The target was a thioredoxin family protein from Terriglobales, and the binder was a 117-residue nanobody (VHH).

Target sequence: MKHLSTFASLALALTLTAIPTFRAQAQAPGRRHIYSETANPVADVNAAIAKAKAEHKRVLIDAGGDWCGDCQVLDIYFRQQPNEALLDKNFVVVHIYTDSELGVNKAAAAKYGIPINKGVPALSVLDGNGKIIHSQQTGEFNDMRHMDSPSVTEFLNHWKG

Starting nanobody: EVQLVESGGGLVQTGGSLRLSCTASGSISSFYLMGWYRQVPGTQYELVAGIFDDGNTFYEDSVKGRFTISRDNAKNTLYLQMNSLKPEDTGMYYCAGWYKGSPDISWGQGTQVTVSS

The two are predicted to dock like this:
Amino acid sequence: MKHLSTFASLALALTLTAIPTFRAQAQAPGRRHIYSETANPVADVNAAIAKAKAEHKRVLIDAGGDWCGDCQVLDIYFRQQPNEALLDKNFVVVHIYTDSELGVNKAAAAKYGIPINKGVPALSVLDGNGKIIHSQQTGEFNDMRHMDSPSVTEFLNHWKG
Amino acid sequence: EVQLVESGGGLVQTGGSLRLSCTASGSISSFYLMGWYRQVPGTQYELVAGIFDDGNTFYEDSVKGRFTISRDNAKNTLYLQMNSLKPEDTGMYYCAGWYKGSPDISWGQGTQVTVSS
């Protein structure tokens, strides 16, 4: 037992020193994490409705995925001024994941009028009681080449309470 | 998939300029969107500039007016011109390419940019 403990300590020290030679080289850059693939979309929307009611805000639902280039661009515009301030003041934002086949969370998307079938990112706006007040059926956010930050600002100003 | 290789990083003084290049092993004309991510040590990756297949561009606020993204489809190369560099621009810079509607993202290996005071 004494020899095994002493040998085990030396062996562990030697193995630990060998491992660092392969640290961090393999990692490709991560995309910005916007959408949770494991979140429960109905629970998240219900929580957002309750918060929006308490704070006199609307719910803005954004369905998409981190894989989606237009979704990444929309997130950039959401974080620019004045969009970020408009979002913070007037909305509770909910991100709902869907996959590139647009099948994941399709039932939840239908429940909240989220027009996933028009491409992603797909947006809808609810009031503080969960009533759908806008479903973006024209699909313009699915082609962010034709949108800019001021276009997002105009959308937010239009649908704020 | 198309391989992307970045170059042009290095050490530069505050106020200086660098031009990053991203050369593809195949055609970039089919990428719907290409962009430059950066990672400042200890932070998330940030998409700082992008260019769509129709030439429309977008930028993070922190780099607007200082950085210019461009693509040359004939040379299969994406560029990032970085002017008026600041110490906070220091980081690893990665090229990325997206296809429309695909979960597949092409990534480069990164090039280091270091901006000294």

The site combined a helical stretch of the target, including Gly69, Asp70, Val73, Ile76 and Tyr77, with loops around Arg31 and Arg145. The nanobody engaged it through all three complementarity-determining regions (CDRs) and part of its framework. Residues were numbered sequentially along each chain, without an antibody numbering scheme.

All structures and effects on binding came from prediction, not from laboratory measurement. Each variant was built on the best design so far, termed the current lead, and compared with it.

## Variant 1: K100W

By prediction, K100W was a large loss for binding. In the starting design, Lys100 of CDR3 formed a salt bridge with target Asp70 and hydrogen bonds with target Asn142, including its backbone. Tryptophan replaced a flexible, charged side chain with a bulky, neutral one unable to form that bridge, and the nanobody could no longer be placed reliably.

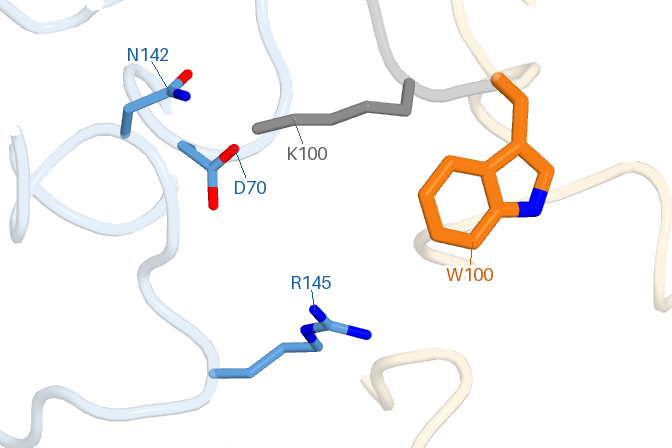
K100W laid onto the earlier pose near target Asp70, Asn142 and Arg145, with the old side chain gray, the new one orange and target residues blue. Throughout, dashed lines are the polar contacts of just the one model drawn; the description keeps to bonds found in a majority of the models.

## Variant 2: K100P

Binding was evaluated for K100P, which was predicted to hurt it severely, leaving no dependable pose. Proline offered neither the charge nor the hydrogen-bond donors that lysine had presented to target Asp70 and Asn142, and it may also have constrained the CDR3 backbone.

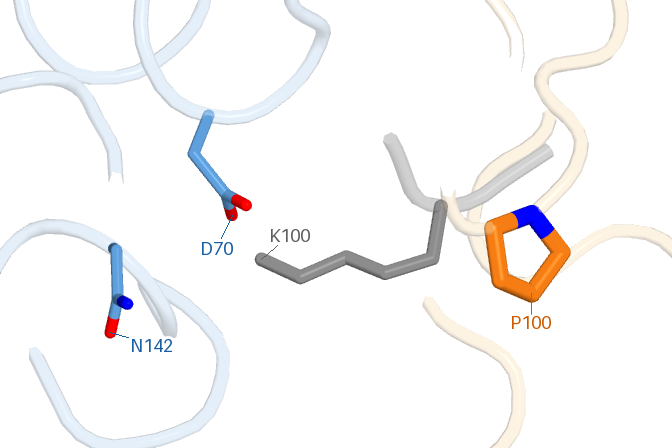
K100P with target Asp70 and Asn142.

## Variant 3: Y32F

For this binder, Y32F greatly hindered predicted binding. Tyr32 of CDR1 had rested against target Asp70 and Arg145 and hydrogen-bonded to Asp70. Phenylalanine kept the ring and lacked only the hydroxyl, yet the binding mode became uncertain, suggesting that the polar tip was important.

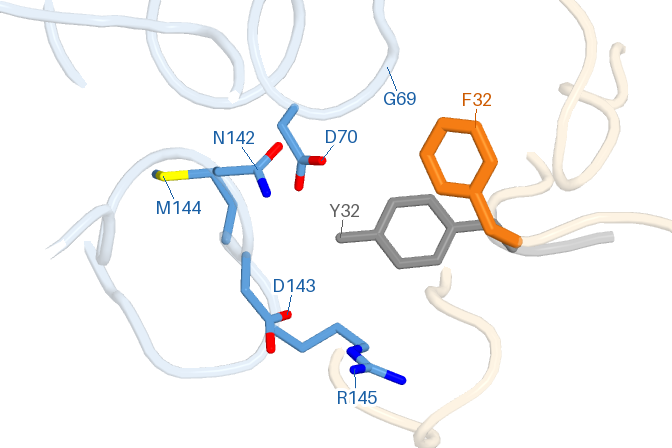
Y32F laid onto the earlier pose, with target residues including Asp70, Asp143 and Arg145.

## Variant 4: F58E

F58E amounted to a major loss for computed binding. Phe58 of CDR2 had covered Val73, Ile76 and Tyr77 on the target helix. No credible complex emerged with glutamate, plausibly because a carboxylate is costly to bury against such a hydrophobic surface.

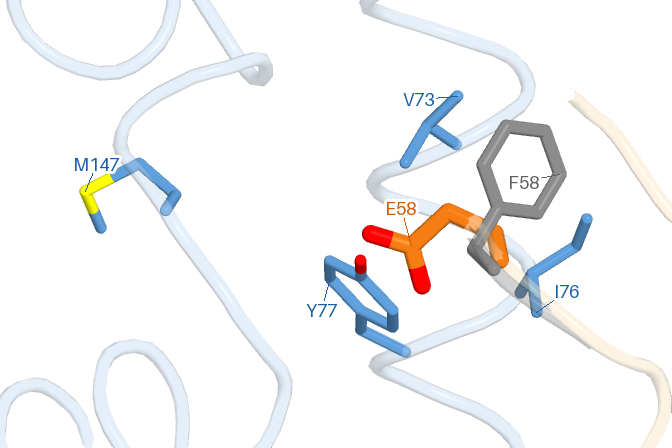
F58E laid onto the earlier pose, with target Val73, Ile76, Tyr77 and Met147.

## Variant 5: W98L

Binding was modelled for W98L, which hurt it badly. Trp98 of CDR3 had lain against target Gly69, where the absence of a side chain lets a flat ring approach the backbone. The smaller, branched leucine probably could not fill that space, and the nanobody's position was left unresolved.

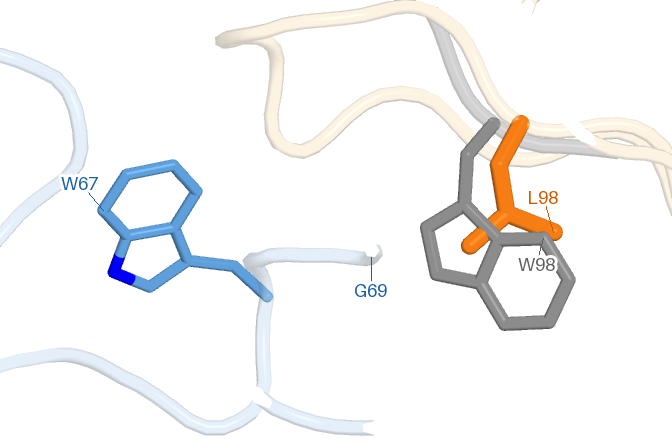
W98L with target Trp67 and Gly69.

## Variant 6: Y32R

In this nanobody, Y32R was predicted to hinder binding strongly. Arginine could in principle have paired with target Asp70, the tyrosine's hydrogen-bond partner, but no reliable pose was obtained. Losing the ring and bringing a positive charge near target Arg145 may both have contributed.

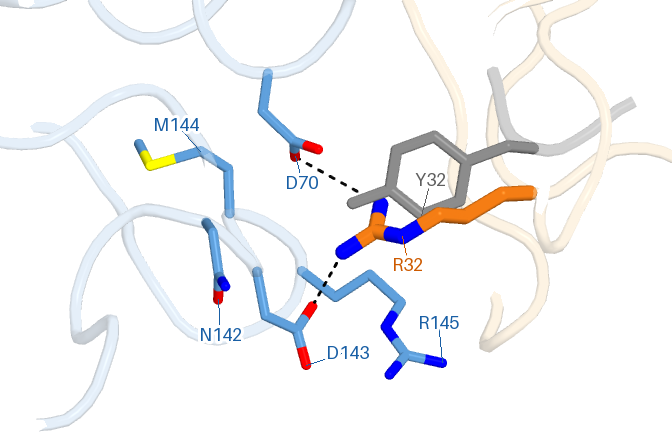
Y32R with target residues including Asp70, Asp143 and Arg145.

## Variant 7: D53W

As modelled, D53W was a heavy loss for binding. Asp53 of CDR2 had formed a salt bridge with target Arg145. Tryptophan removed the charge and added bulk where several binder residues converged, either of which could explain why the complex became poorly defined.

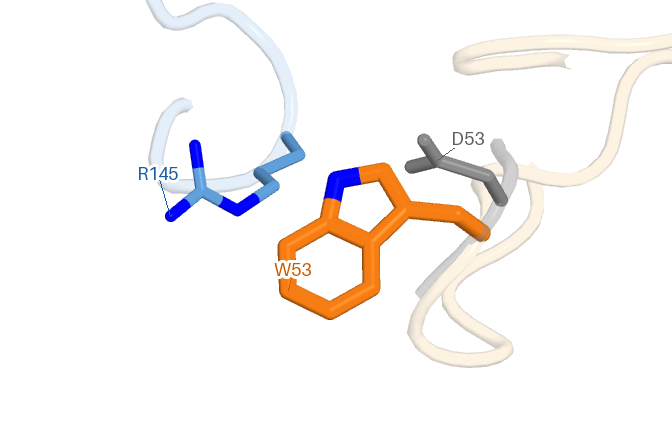
D53W with target Arg145.

## Variant 8: N56R

Binding was computed for N56R, which helped it. Asn56 of CDR2 had hydrogen-bonded to the backbone of target Arg145. Arginine preserved that bond and also packed against the residue, so the longer side chain apparently added contact without sacrificing the polar anchor. This variant became the current lead.

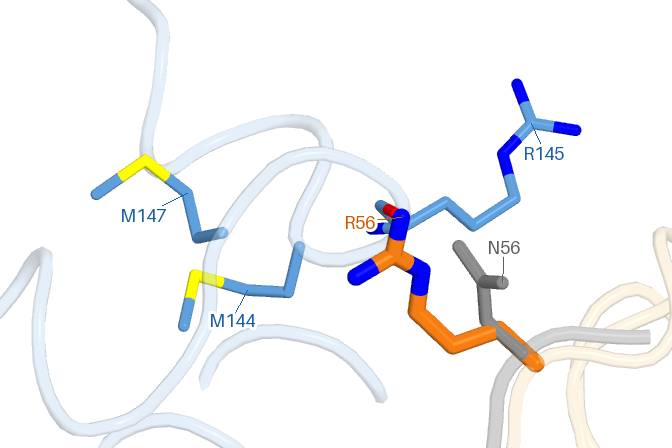
N56R with target Met144, Arg145 and Met147.

## Variant 9: Y32N

For the current lead, Y32N sharply hindered predicted binding. Here the binder's Tyr32 had hydrogen-bonded to target Asp143 as well as Asp70. Asparagine, although polar, was probably too short to reproduce those bonds or the ring's packing, and it gave no trustworthy placement.

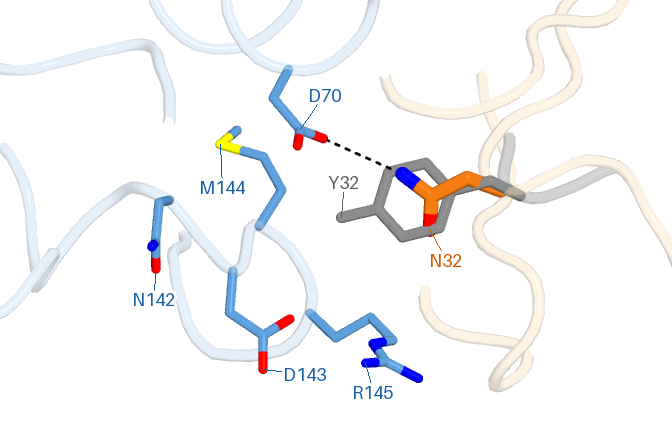
Y32N with target residues including Asp70, Asp143 and Arg145.

## Variant 10: F52N

The prediction made F52N a large loss for binding. Phe52 of CDR2 had spanned target Val73 in the helix and Met144 and Arg145 in the loop. Asparagine retained only Arg145, adding a hydrogen bond to its backbone. Elsewhere, binder Trp98 gained a bond to the backbone of target Trp67, but binder Tyr32 lost its hold on Asp70 and Asp143. The new bonds seemingly could not compensate for these losses.

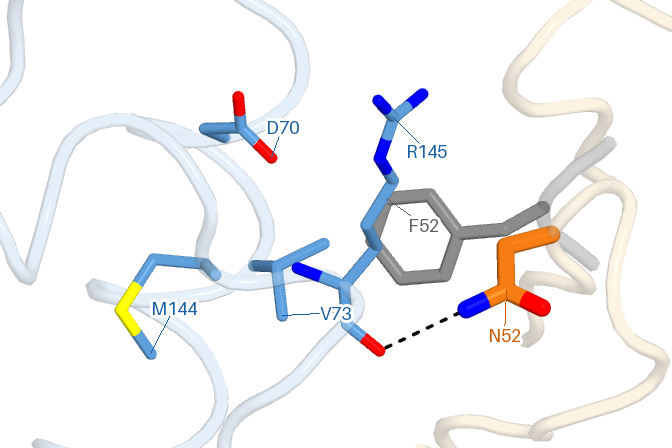
F52N with target Asp70, Val73, Met144 and Arg145.

## Variant 11: F52K and G101K

Binding was evaluated for F52K with G101K, which together were predicted to hurt it greatly. Lys52 exchanged the phenylalanine's packing for a hydrogen bond to the backbone of target Met147. In CDR3, Gly101 had only grazed target Trp67 and Ser100, and Lys101 found no lasting partner. The nanobody shifted, giving its Phe58 and Trp98 new contacts while its Tyr32 and Leu33 lost others. Neither edit could be blamed alone.

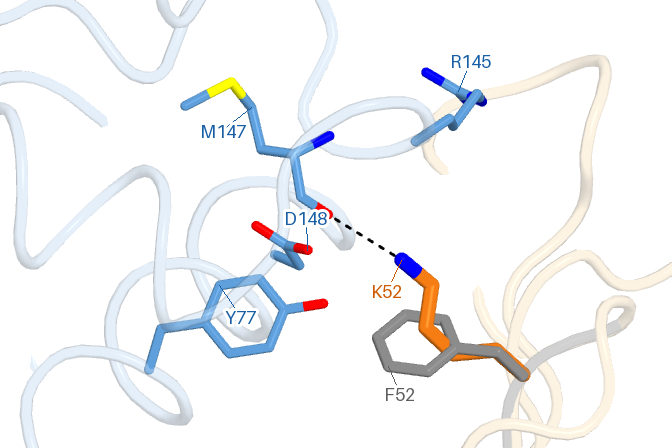
F52K, with the old binder laid onto the new pose, near target Tyr77, Arg145, Met147 and Asp148.

## Variant 12: F52M and D54E

For this binder, F52M with D54E severely hindered modelled binding. Met52 reached target Arg145 but not Val73 or Met144. Asp54, also in CDR2, had packed against Arg145, whereas glutamate scarcely met it. The pose moved, and binder Tyr32 traded its bonds to target Asp70 and Asp143 for one to the Gly69 backbone. A flexible methionine may have been a poor substitute for the ring, although the edits were not separated.

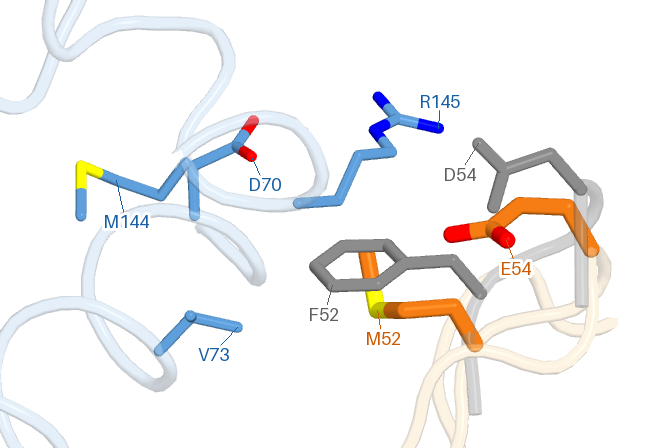
F52M and D54E with target Asp70, Val73, Met144 and Arg145.

## Variant 13: D54N

By prediction, D54N was a gain for binding. Asparagine maintained the aspartate's packing against target Arg145 and added a hydrogen bond to its backbone. The likely reason was that an amide of nearly the same size can donate a hydrogen bond, which a carboxylate cannot. The current lead now carried D54N and N56R.

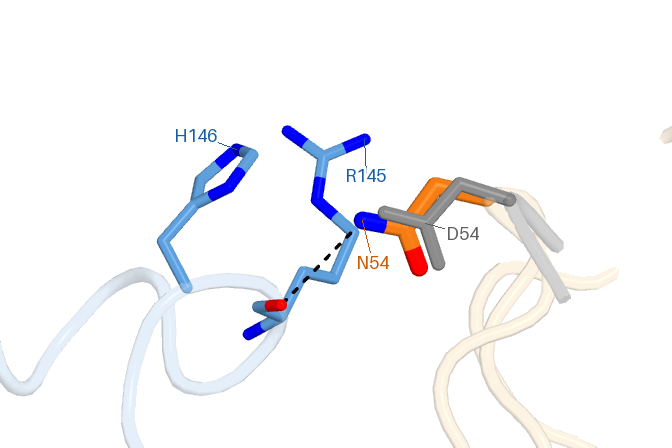
D54N with target Arg145 and His146.

## Variant 14: L33Y and F52L

Binding was modelled for L33Y with F52L, which hurt it badly. Leu33 of CDR1 had sat against target Gly69, whereas tyrosine made no persistent contact. Leu52 kept target Arg145 but lost Val73 and Met144. The binder's Tyr32 and Arg56 gained bonds to the target backbone, while other contacts disappeared, including that from Arg56 packing against Arg145. Poorer coverage of the helix, through either edit, was a plausible cause.

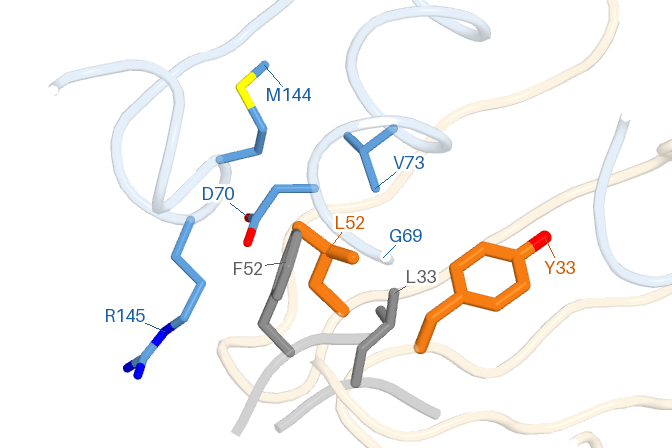
F52L and L33Y with target Gly69, Asp70, Val73, Met144 and Arg145.

## Variant 15: K100R and G101A

In this nanobody, K100R with G101A was predicted to hinder binding greatly. Lys100 had engaged target Asp70 and Asn142, and Gly101 had made only glancing contact. The variant retained the positive charge but could not be positioned with confidence. Arginine's different geometry or the loss of glycine's backbone freedom might have been responsible, and the contacts could not distinguish them.

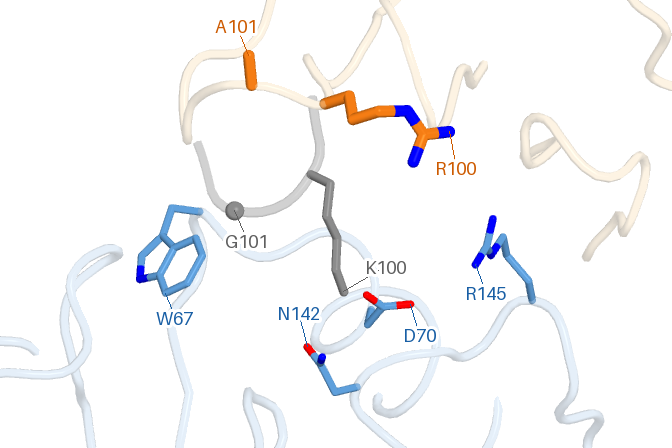
K100R and G101A laid onto the earlier pose, with target Trp67, Asp70, Asn142 and Arg145.

## Variant 16: L33E

L33E came out as a major loss for computed binding, with no well-defined complex. Leucine had provided a nonpolar contact with target Gly69. Glutamate would have put a negative charge near the adjacent Asp70, where repulsion was likely.

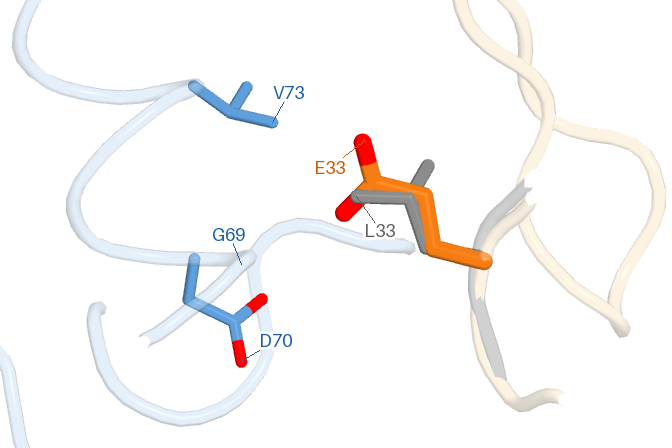
L33E laid onto the earlier pose, with target Gly69, Asp70 and Val73.

## Variant 17: F58Y

Binding was computed for F58Y, which hurt it severely. Only a hydroxyl was added to the ring that had covered target Val73, Ile76 and Tyr77, yet the pose became unreliable. The patch may have offered that group neither room nor a suitable partner.

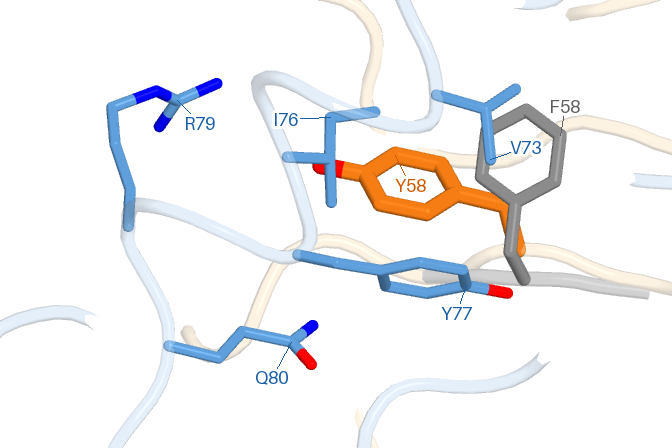
F58Y laid onto the earlier pose, with target residues including Val73, Ile76 and Tyr77.

## Variant 18: K100R and I105R

For this binder, K100R with I105R helped predicted binding, and both edits were kept. Arg100 preserved the hydrogen bond to the backbone of target Asn142 and exchanged the Asp70 salt bridge for packing and a salt bridge with Asp143, despite lying near the like charge of Arg145. Ile105 of CDR3 had rested on target Arg31, whereas Arg105 had no stable partner.

Elsewhere, binder Tyr45 gained backbone-to-backbone bonds with target Gly30 and Arg32, and binder Tyr32 bonded to the backbone of target Met144, while the binder's Tyr94, Pro103 and Trp107 lost contacts around Arg31. Neither edit was tested alone. The contrast with variant 15 suggested that G101A had been harmful, that I105R was helpful, or both.

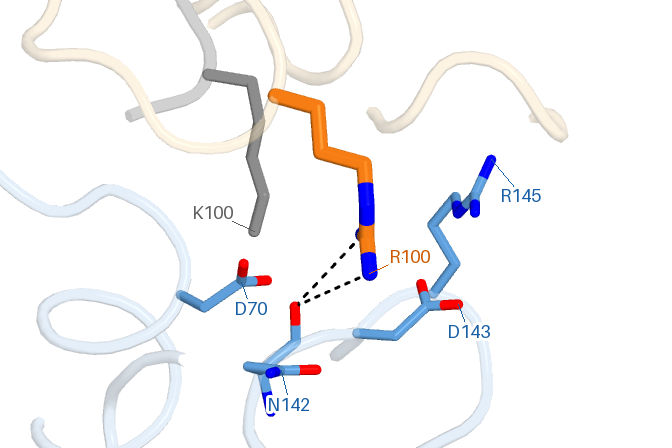
K100R with target Asp70, Asn142, Asp143 and Arg145.

## Final design and target preferences

The best design was variant 18, which carried D54N, N56R, K100R and I105R. Its predicted binding was far better than that of the starting nanobody, and its interface was modelled with confidence.

Final nanobody: EVQLVESGGGLVQTGGSLRLSCTASGSISSFYLMGWYRQVPGTQYELVAGIFDNGRTFYEDSVKGRFTISRDNAKNTLYLQMNSLKPEDTGMYYCAGWYRGSPDRSWGQGTQVTVSS

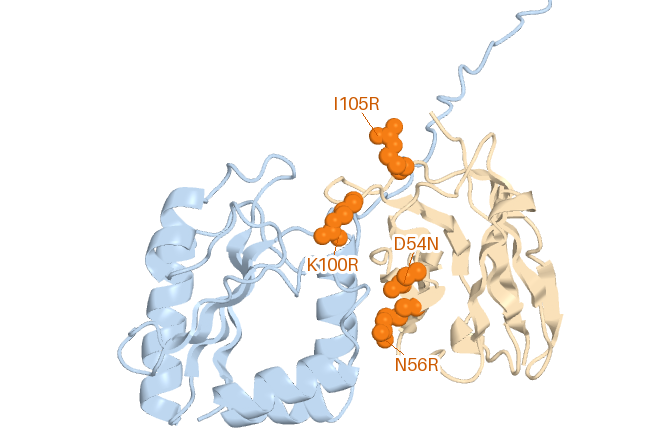
The whole final complex, with the target pale blue, the binder pale orange and side chains that differ from the start as orange spheres.

Against the target helix, the predictions favored keeping the binder's aromatic and nonpolar side chains: Phe58 over Val73, Ile76 and Tyr77, Phe52 between Val73 and Met144, and Leu33 and Trp98 against Gly69. Binder position 32 appeared to need both the ring and the hydroxyl of tyrosine to engage target Asp70 and Asp143.

Around target Arg145, they favored an acidic residue at binder position 53 for the salt bridge, with asparagine at 54 and arginine at 56 to combine packing with bonds to the target backbone. In the final model, Arg56 also paired with target Asp148. Binder position 100 seemed to need a long, positively charged donor able to reach target Asn142 and a nearby aspartate. Framework contacts, such as Tyr45 with the target loop around Arg31 and Glu60 with target Arg79, extended the interface but were never edited.

The predictions argued against acidic residues at binder positions 33 and 58, tryptophan at 53 or 100, proline at 100, and removal of the rings at 32, 52 or 98. Replacing Gly101 was also suspect, although it was never tested alone. Even a hydroxyl removed at 32 or added at 58 was poorly tolerated, so the favored binder kept its aromatic contacts intact and extended the polar contacts around them.